Interviewer: What is the target, and where does the binder sit?

Designer: It is a bacterial PepSY domain-containing protein. The site is a helical stretch with neighbouring loops, against which a 90-residue minibinder lays four strands. Every structure and binding effect described here is a computed prediction, not a measurement.

Interviewer: The target sequence is: MKLFPFALLLAFATTAAFAGPACHVPKDKWMKEADFKAMIEAQGYKIKTFKVSKGECYEIYGTDKEGKKVEIYFDPATGAPIQQH

The starting binder is: MRYKVVAMKVEEEKQYYLLVQLKENGKQYNLLIRVPEELEEKFRKAIREVKRIIRESKSAEEAAKRIKELMEEYKKENPDISVLFIEINQ

Predicted complex (target, then binder):
Amino acid sequence: MKLFPFALLLAFATTAAFAGPACHVPKDKWMKEADFKAMIEAQGYKIKTFKVSKGECYEIYGTDKEGKKVEIYFDPATGAPIQQH
Amino acid sequence: MRYKVVAMKVEEEKQYYLLVQLKENGKQYNLLIRVPEELEEKFRKAIREVKRIIRESKSAEEAAKRIKELMEEYKKENPDISVLFIEINQ
């Protein structure tokens, strides 16, 4: 019984391990949201949902130019997609 | 060099956007001009001049530099025009 409370506390202590990518870009270098959206839409993406992620990246849910459903993180300064391993 | 020129209007914003992407030797240049709809003639001129610069230039780097200079001149003449230049390696 005493060991179960400590195991539960360790479970509370464990994890934001899946917080997504971190961009670490100073806010004054971010492109305006409207410019970002225009740029990626011009590349053929269709945006269903846009948000600023927990890691302070631009994030979209939507479709690519082939119509495939995608979730992609972007560098908010460059609009470059973030590769995830 | 590989390139893409995309012109679009976002009706809700009453803005024209011109995106120019240039790729060569593992480098990519993205250039974006935002022009108010009231300046449509300037926007159409920008498209023509961008296409001419790309045709005349011998490299993506030369084209990107010349297009950036053109865009900055437009912004200087018309402060409601916005310009974004991004260089991406790889």

How do they meet?

Designer: Binder Val6, Met8, Tyr17, Leu19 and Gln21 cover target Ala38, Met39, Ala42 and Gln43. Binder Leu32 and Arg34 meet target Asp35, while Leu84 and Ile86 reach the target's loop residues Met31 and Thr78. Each mutant is made from the best design so far, the template.

Interviewer: Take A7P+V10R, on the first strand. Neither old residue keeps steady contact with the target.

Designer: The pair is predicted to be beneficial and becomes the template. Arg10 lies against target Ala38 and forms a salt bridge with Glu41, and binder Met8 also gains Ala38. Pro7 has no steady contact, so the new charge pair is the likelier cause, though the swaps aren't separated.

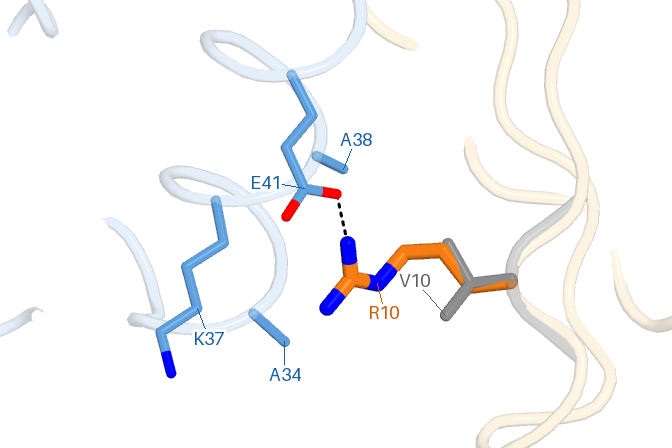
V10R beside target Ala38 and Glu41, with the old side chain gray, the new one orange and target residues blue. In every panel, a dashed line is a polar contact in that particular model; the text follows the consensus of the predictions, so the two can differ.

Interviewer: What about I86Q+I88V? On the fourth strand, Ile86 touches target Met39 and Thr78, and Ile88 touches Ala80.

Designer: This mutant scores far below the template, with no reliable placement on the target. A polar glutamine and a shorter valine probably strip away hydrophobic contact, but their shares are unknown.

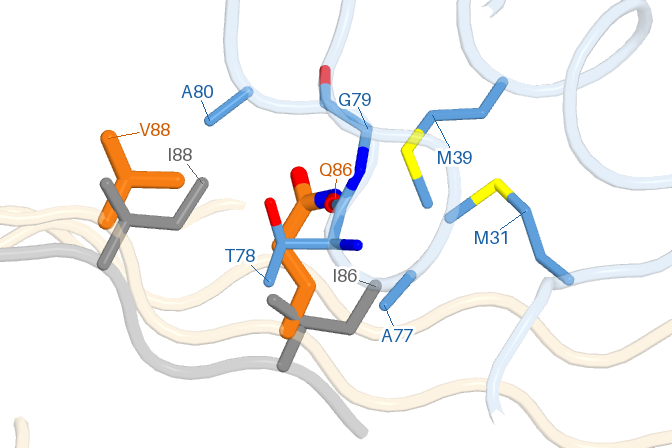
I86Q+I88V near target Met39, Thr78 and Ala80.

Interviewer: Y17I+L84F changes the second-strand tyrosine over target Ala38 and the fourth-strand leucine against target Met31. How does it fare?

Designer: It is predicted to be strongly deleterious, and no trustworthy complex emerges. Isoleucine may cover the alanine less well than a flat ring does, or phenylalanine may crowd the methionine.

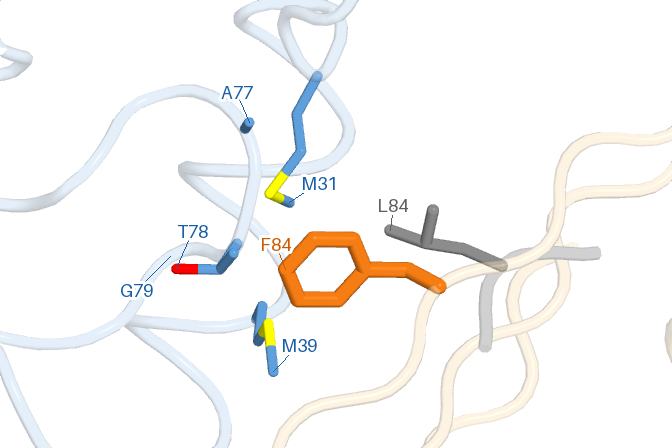
L84F with target Met31, Met39 and Thr78.

Interviewer: And R10D+L84V, replacing the arginine paired with target Glu41 and that same leucine?

Designer: That falls far below the template, leaving the binder's position uncertain. Aspartate would put a negative charge near Glu41, plausibly turning attraction into repulsion, although this pair alone can't clear the valine.

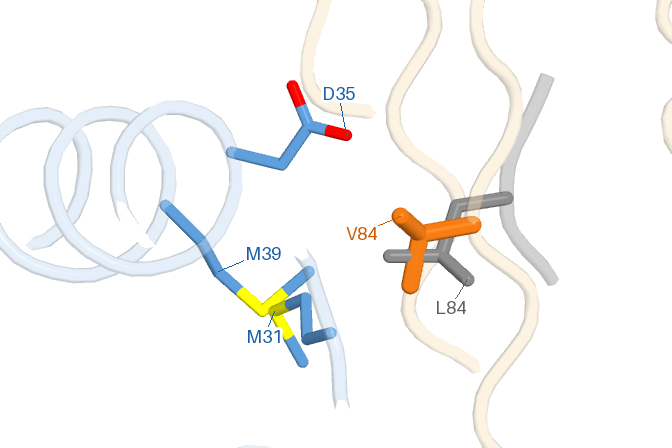
L84V beside target Met31, Asp35 and Met39.

Interviewer: In K4M+L84G, first-strand Lys4 starts close to a like charge, target Lys65, and Leu84 rests on target Met31. What happens?

Designer: The predicted effect is strongly deleterious, with no dependable binding arrangement. Removing a repulsion should be harmless, so I suspect glycine, which offers Met31 no side chain and tends to destabilize strands. Neither swap is isolated, though.

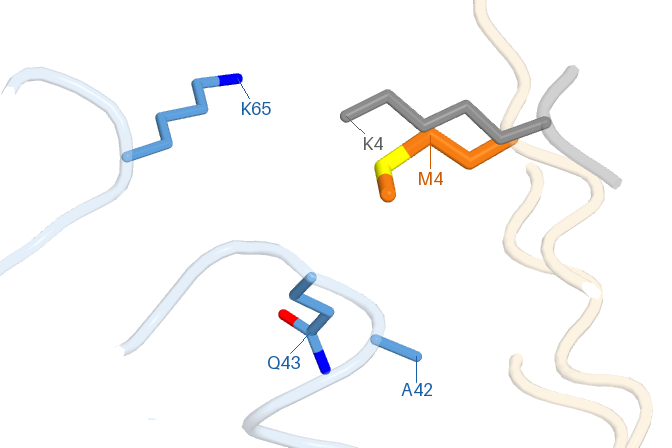
K4M near target Ala42, Gln43 and Lys65.

Interviewer: What does I86V do alone, trimming the side chain that meets target Met39 and Thr78?

Designer: It is predicted to be neutral, so the template stays. Val86 keeps Thr78 and loses Met39. Apparently that extra reach is dispensable when the residue remains hydrophobic and branched near the backbone.

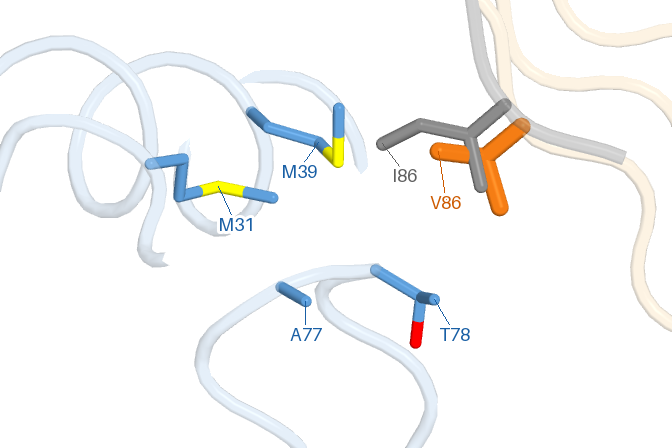
I86V with target Met39 and Thr78.

Interviewer: Consider E13Q+L32I. Binder Glu13, in a loop, grazes target Ala34, and third-strand Leu32 lies against target Asp35 and Met39.

Designer: This one scores below the template. Gln13 has no steady contact, and Ile32 retains only Met39, although binder Tyr17 now touches Asp35 and hydrogen-bonds to it. Leucine's shape may span the two target residues better, but the loop swap could also contribute.

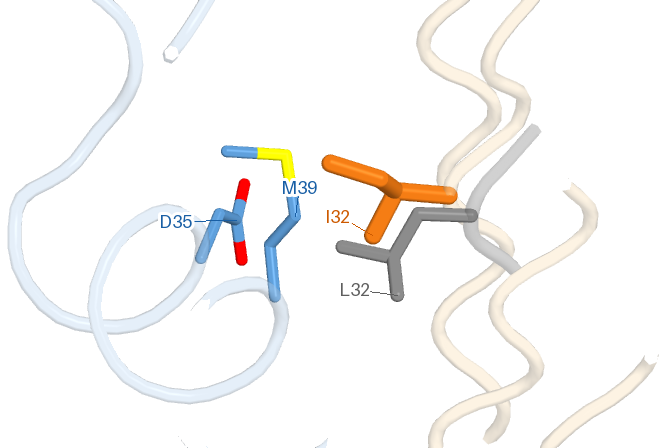
L32I beside target Asp35 and Met39.

Interviewer: How about R34W+L84W? Third-strand Arg34 forms a salt bridge with target Asp35 while sitting near target Lys32, and Leu84 contacts Met31.

Designer: Together they are predicted to be highly deleterious, and the binder cannot be placed with confidence. Tryptophan can't replace the salt bridge, and two such large rings may not fit against this surface.

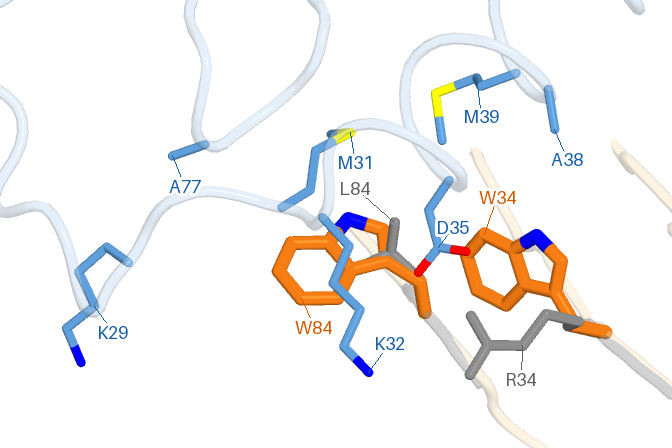
R34W+L84W laid onto the template's pose, near target Met31, Lys32 and Asp35.

Interviewer: Y17F+L32V removes the hydroxyl from the ring over target Ala38 and shortens the leucine spanning Asp35 and Met39. Where does it land?

Designer: Below the template. Phe17 touches target Ala34 and Ala38, while Val32 keeps only Asp35. Binder Asn30 picks up Met39, and Lys4 no longer sits near target Lys65. Again the replacement at 32 covers just part of leucine's footprint, a possible cause, though the missing hydroxyl may matter.

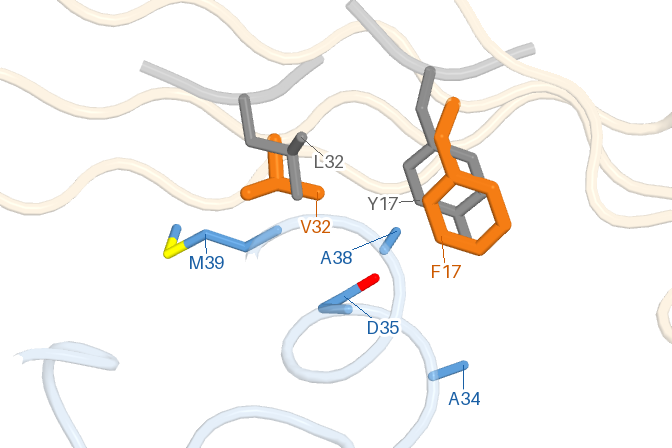
Y17F+L32V with target Ala34, Asp35, Ala38 and Met39.

Interviewer: And L84V by itself, at the contact with target Met31?

Designer: It scores level with the template and isn't kept. Val84 only brushes target Met31, Asp35 and Met39, while binder Tyr17 gains contact with Asp35. Since valine is tolerated here, R10D probably drives the loss in R10D+L84V.

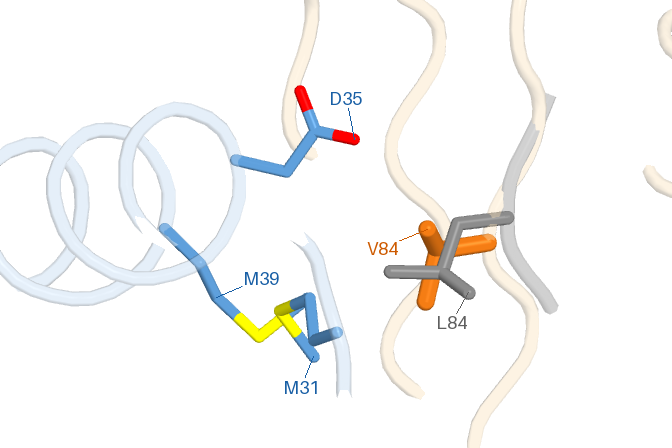
L84V near target Met31, Asp35 and Met39.

Interviewer: Q21E puts an acid in place of the second-strand glutamine resting against target Gln43. What is the result?

Designer: The swap is predicted to be beneficial, and this mutant becomes the template. Glu21 hydrogen-bonds to Gln43, and binder Ile86 gains target Met31. A carboxylate is a good acceptor for glutamine's amide hydrogens, which likely explains the gain.

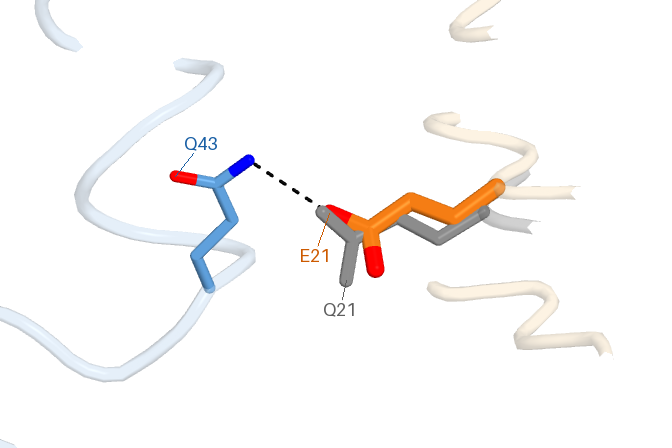
Q21E beside target Gln43.

Interviewer: What of R10Q+I86L? Arg10 meets target Ala38 and Glu41, and Ile86 now touches target Met31 and Thr78.

Designer: The mutant scores far below the template and has no convincing docked position. Glutamine lacks the charge for the salt bridge, while leucine branches farther from the backbone and may fit the loops poorly. Either could be responsible.

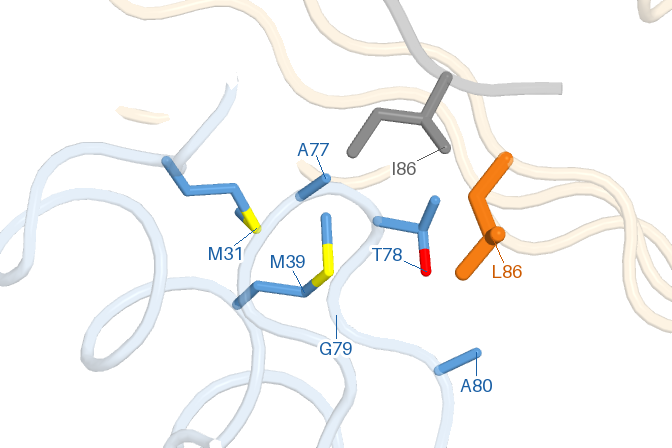
I86L with target Met31, Met39 and Thr78.

Interviewer: R10D+I88W changes that arginine along with Ile88, which in this template leans on target Thr78. How does it compare?

Designer: It is predicted to be strongly deleterious, with a complex too uncertain to read contacts from. Repulsion from target Glu41 is again plausible, and tryptophan's bulk may add to the cost.

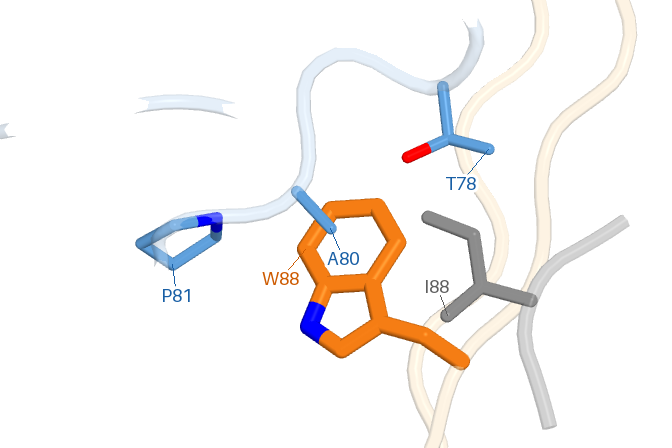
I88W near target Thr78, Ala80 and Pro81.

Interviewer: Take F85E+I86V, on the fourth strand. Phe85 has no steady target contact, and Ile86 meets target Met31 and Thr78.

Designer: This scores above the template and replaces it. Glu85 makes no steady contact, and Val86 keeps only Thr78. Elsewhere, binder Leu19 gains target Gln43, Leu32 gains Met39, and Ile88 gains Ala80. I86V alone is neutral in an earlier template, so F85E or the combination may shift how the sheet settles. The contacts at the swapped positions don't explain it.

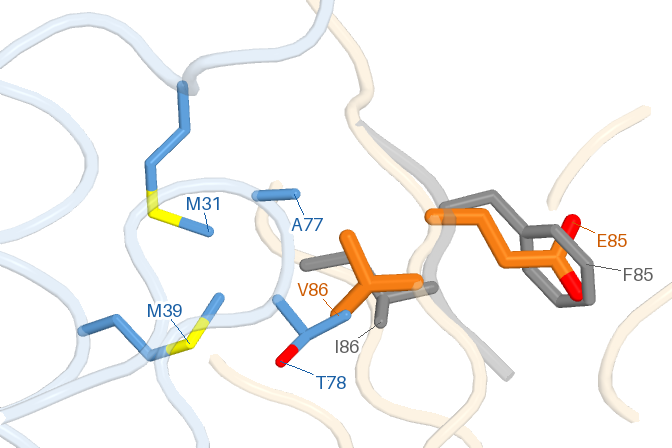
F85E+I86V with target Met31, Met39 and Thr78.

Interviewer: And L19V+E87Y? Second-strand Leu19 covers target Met39, Ala42 and Gln43, while fourth-strand Glu87 skims target Thr78.

Designer: The prediction is deleterious. Val19 keeps Met39 and Ala42 but loses Gln43, binder Glu21 loses its hydrogen bond, and Tyr87 finds no steady partner. Binder Glu13 gains target Ala34, Tyr17 hydrogen-bonds to Asp35, and Lys4 leaves Lys65, without making up the difference. The shorter valine may loosen the Gln43 end of the interface.

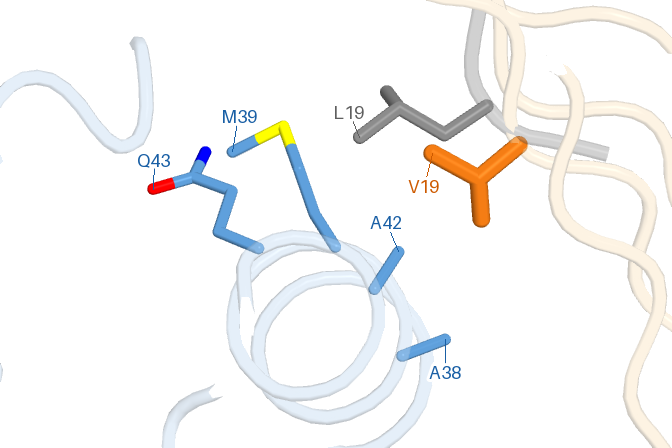
L19V beside target Met39, Ala42 and Gln43.

Interviewer: M8F+Y17M replaces the first-strand methionine on target Glu41 and Ala42, and the tyrosine on Ala38. What follows?

Designer: It scores far below the template. Phe8 retains only Ala42, and Met17 hardly reaches Ala38. Binder Val6, Leu19 and Leu32 lose target Ala42, Gln43 and Met39 respectively, although binder Asn30 and Val86 gain Met39, and Leu84 gains Asp35. Adding a rigid ring in one place and removing one in another seems to unsettle the sheet's fit along the helix.

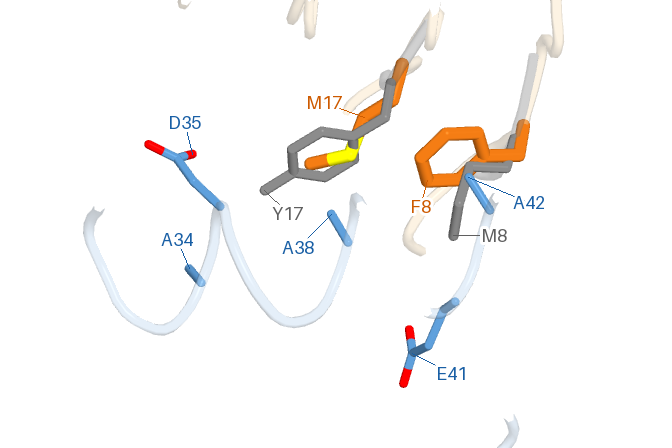
M8F+Y17M with target Ala38, Glu41 and Ala42.

Interviewer: What about E21W+L32F? Glu21 hydrogen-bonds to target Gln43, and Leu32 spans target Asp35 and Met39.

Designer: These swaps are predicted to be highly deleterious, and no credible pose results. The carboxylate acceptor is gone, and the two aromatic side chains may hold the sheet away from the helix.

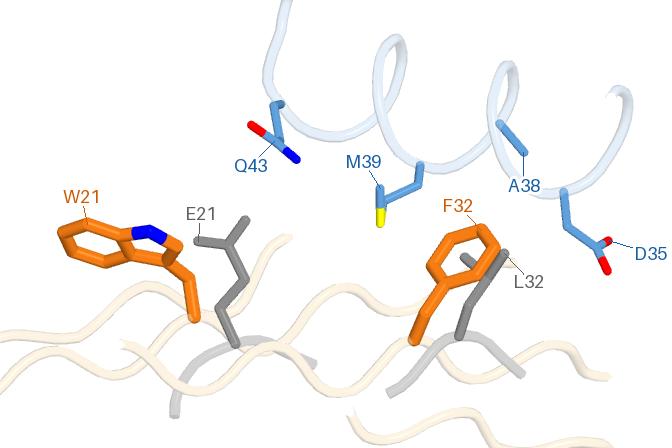
E21W+L32F near target Asp35, Met39 and Gln43.

Interviewer: How does E13Y+Y17N fare, with Glu13 just grazing target Ala34 and Tyr17 covering Ala38?

Designer: It scores far below the template, without a reliable position on the target. Small, polar asparagine probably can't provide the ring's broad cover, though the loop tyrosine may share the blame.

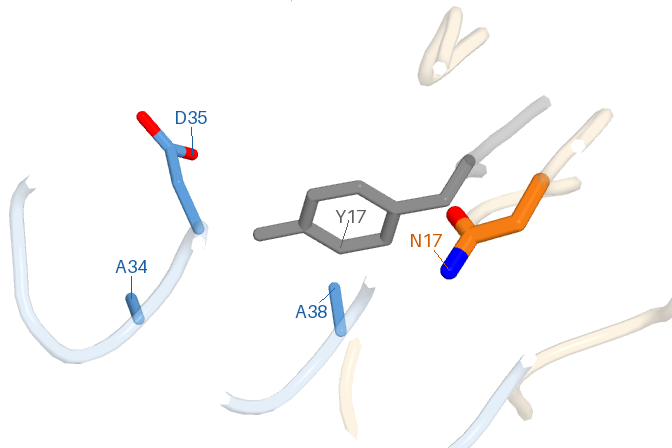
Y17N beside target Ala34, Asp35 and Ala38.

Interviewer: Which design is best overall?

Designer: The one carrying A7P+V10R+Q21E+F85E+I86V. It scores far above the start, and its interface is predicted with confidence.

Its sequence is: MRYKVVPMKREEEKQYYLLVELKENGKQYNLLIRVPEELEEKFRKAIREVKRIIRESKSAEEAAKRIKELMEEYKKENPDISVLEVEINQ

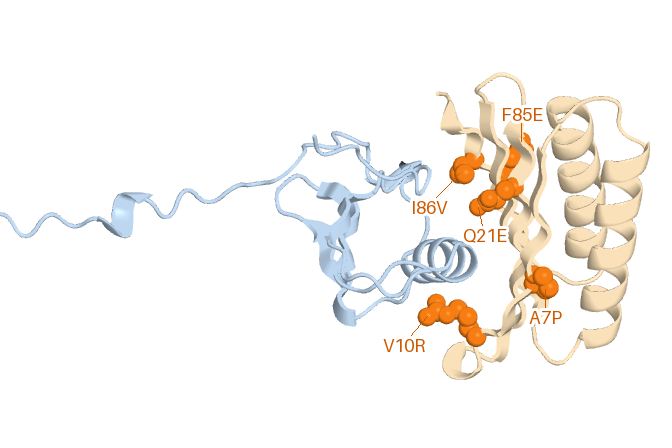
The whole final complex, with the target pale blue, the binder pale orange and side chains that differ from the start as orange spheres.

Interviewer: So what does this target want from a binder?

Designer: The predictions favor a close-fitting hydrophobic face over target Ala38, Met39 and Ala42, supplied by binder Val6, Met8, an aromatic ring at 17, and leucines at 19 and 32. Around it they favor matched polar partners: binder Arg10 for target Glu41, Arg34 for Asp35, and Glu21 for Gln43. Of those, only Glu21 has its benefit shown by a single swap. The target's loop residues Met31, Thr78 and Ala80 suit modest aliphatic side chains at binder positions 84, 86 and 88, with valine tolerated at 84 and 86.

The predictions disfavor mutants that remove the positive charge at 10, drop the ring at 17, shorten 19 or 32, put glycine at 84 or glutamine at 86, or add bulky aromatics to the contact face. Those warnings all come from paired swaps, so each position's share remains an inference.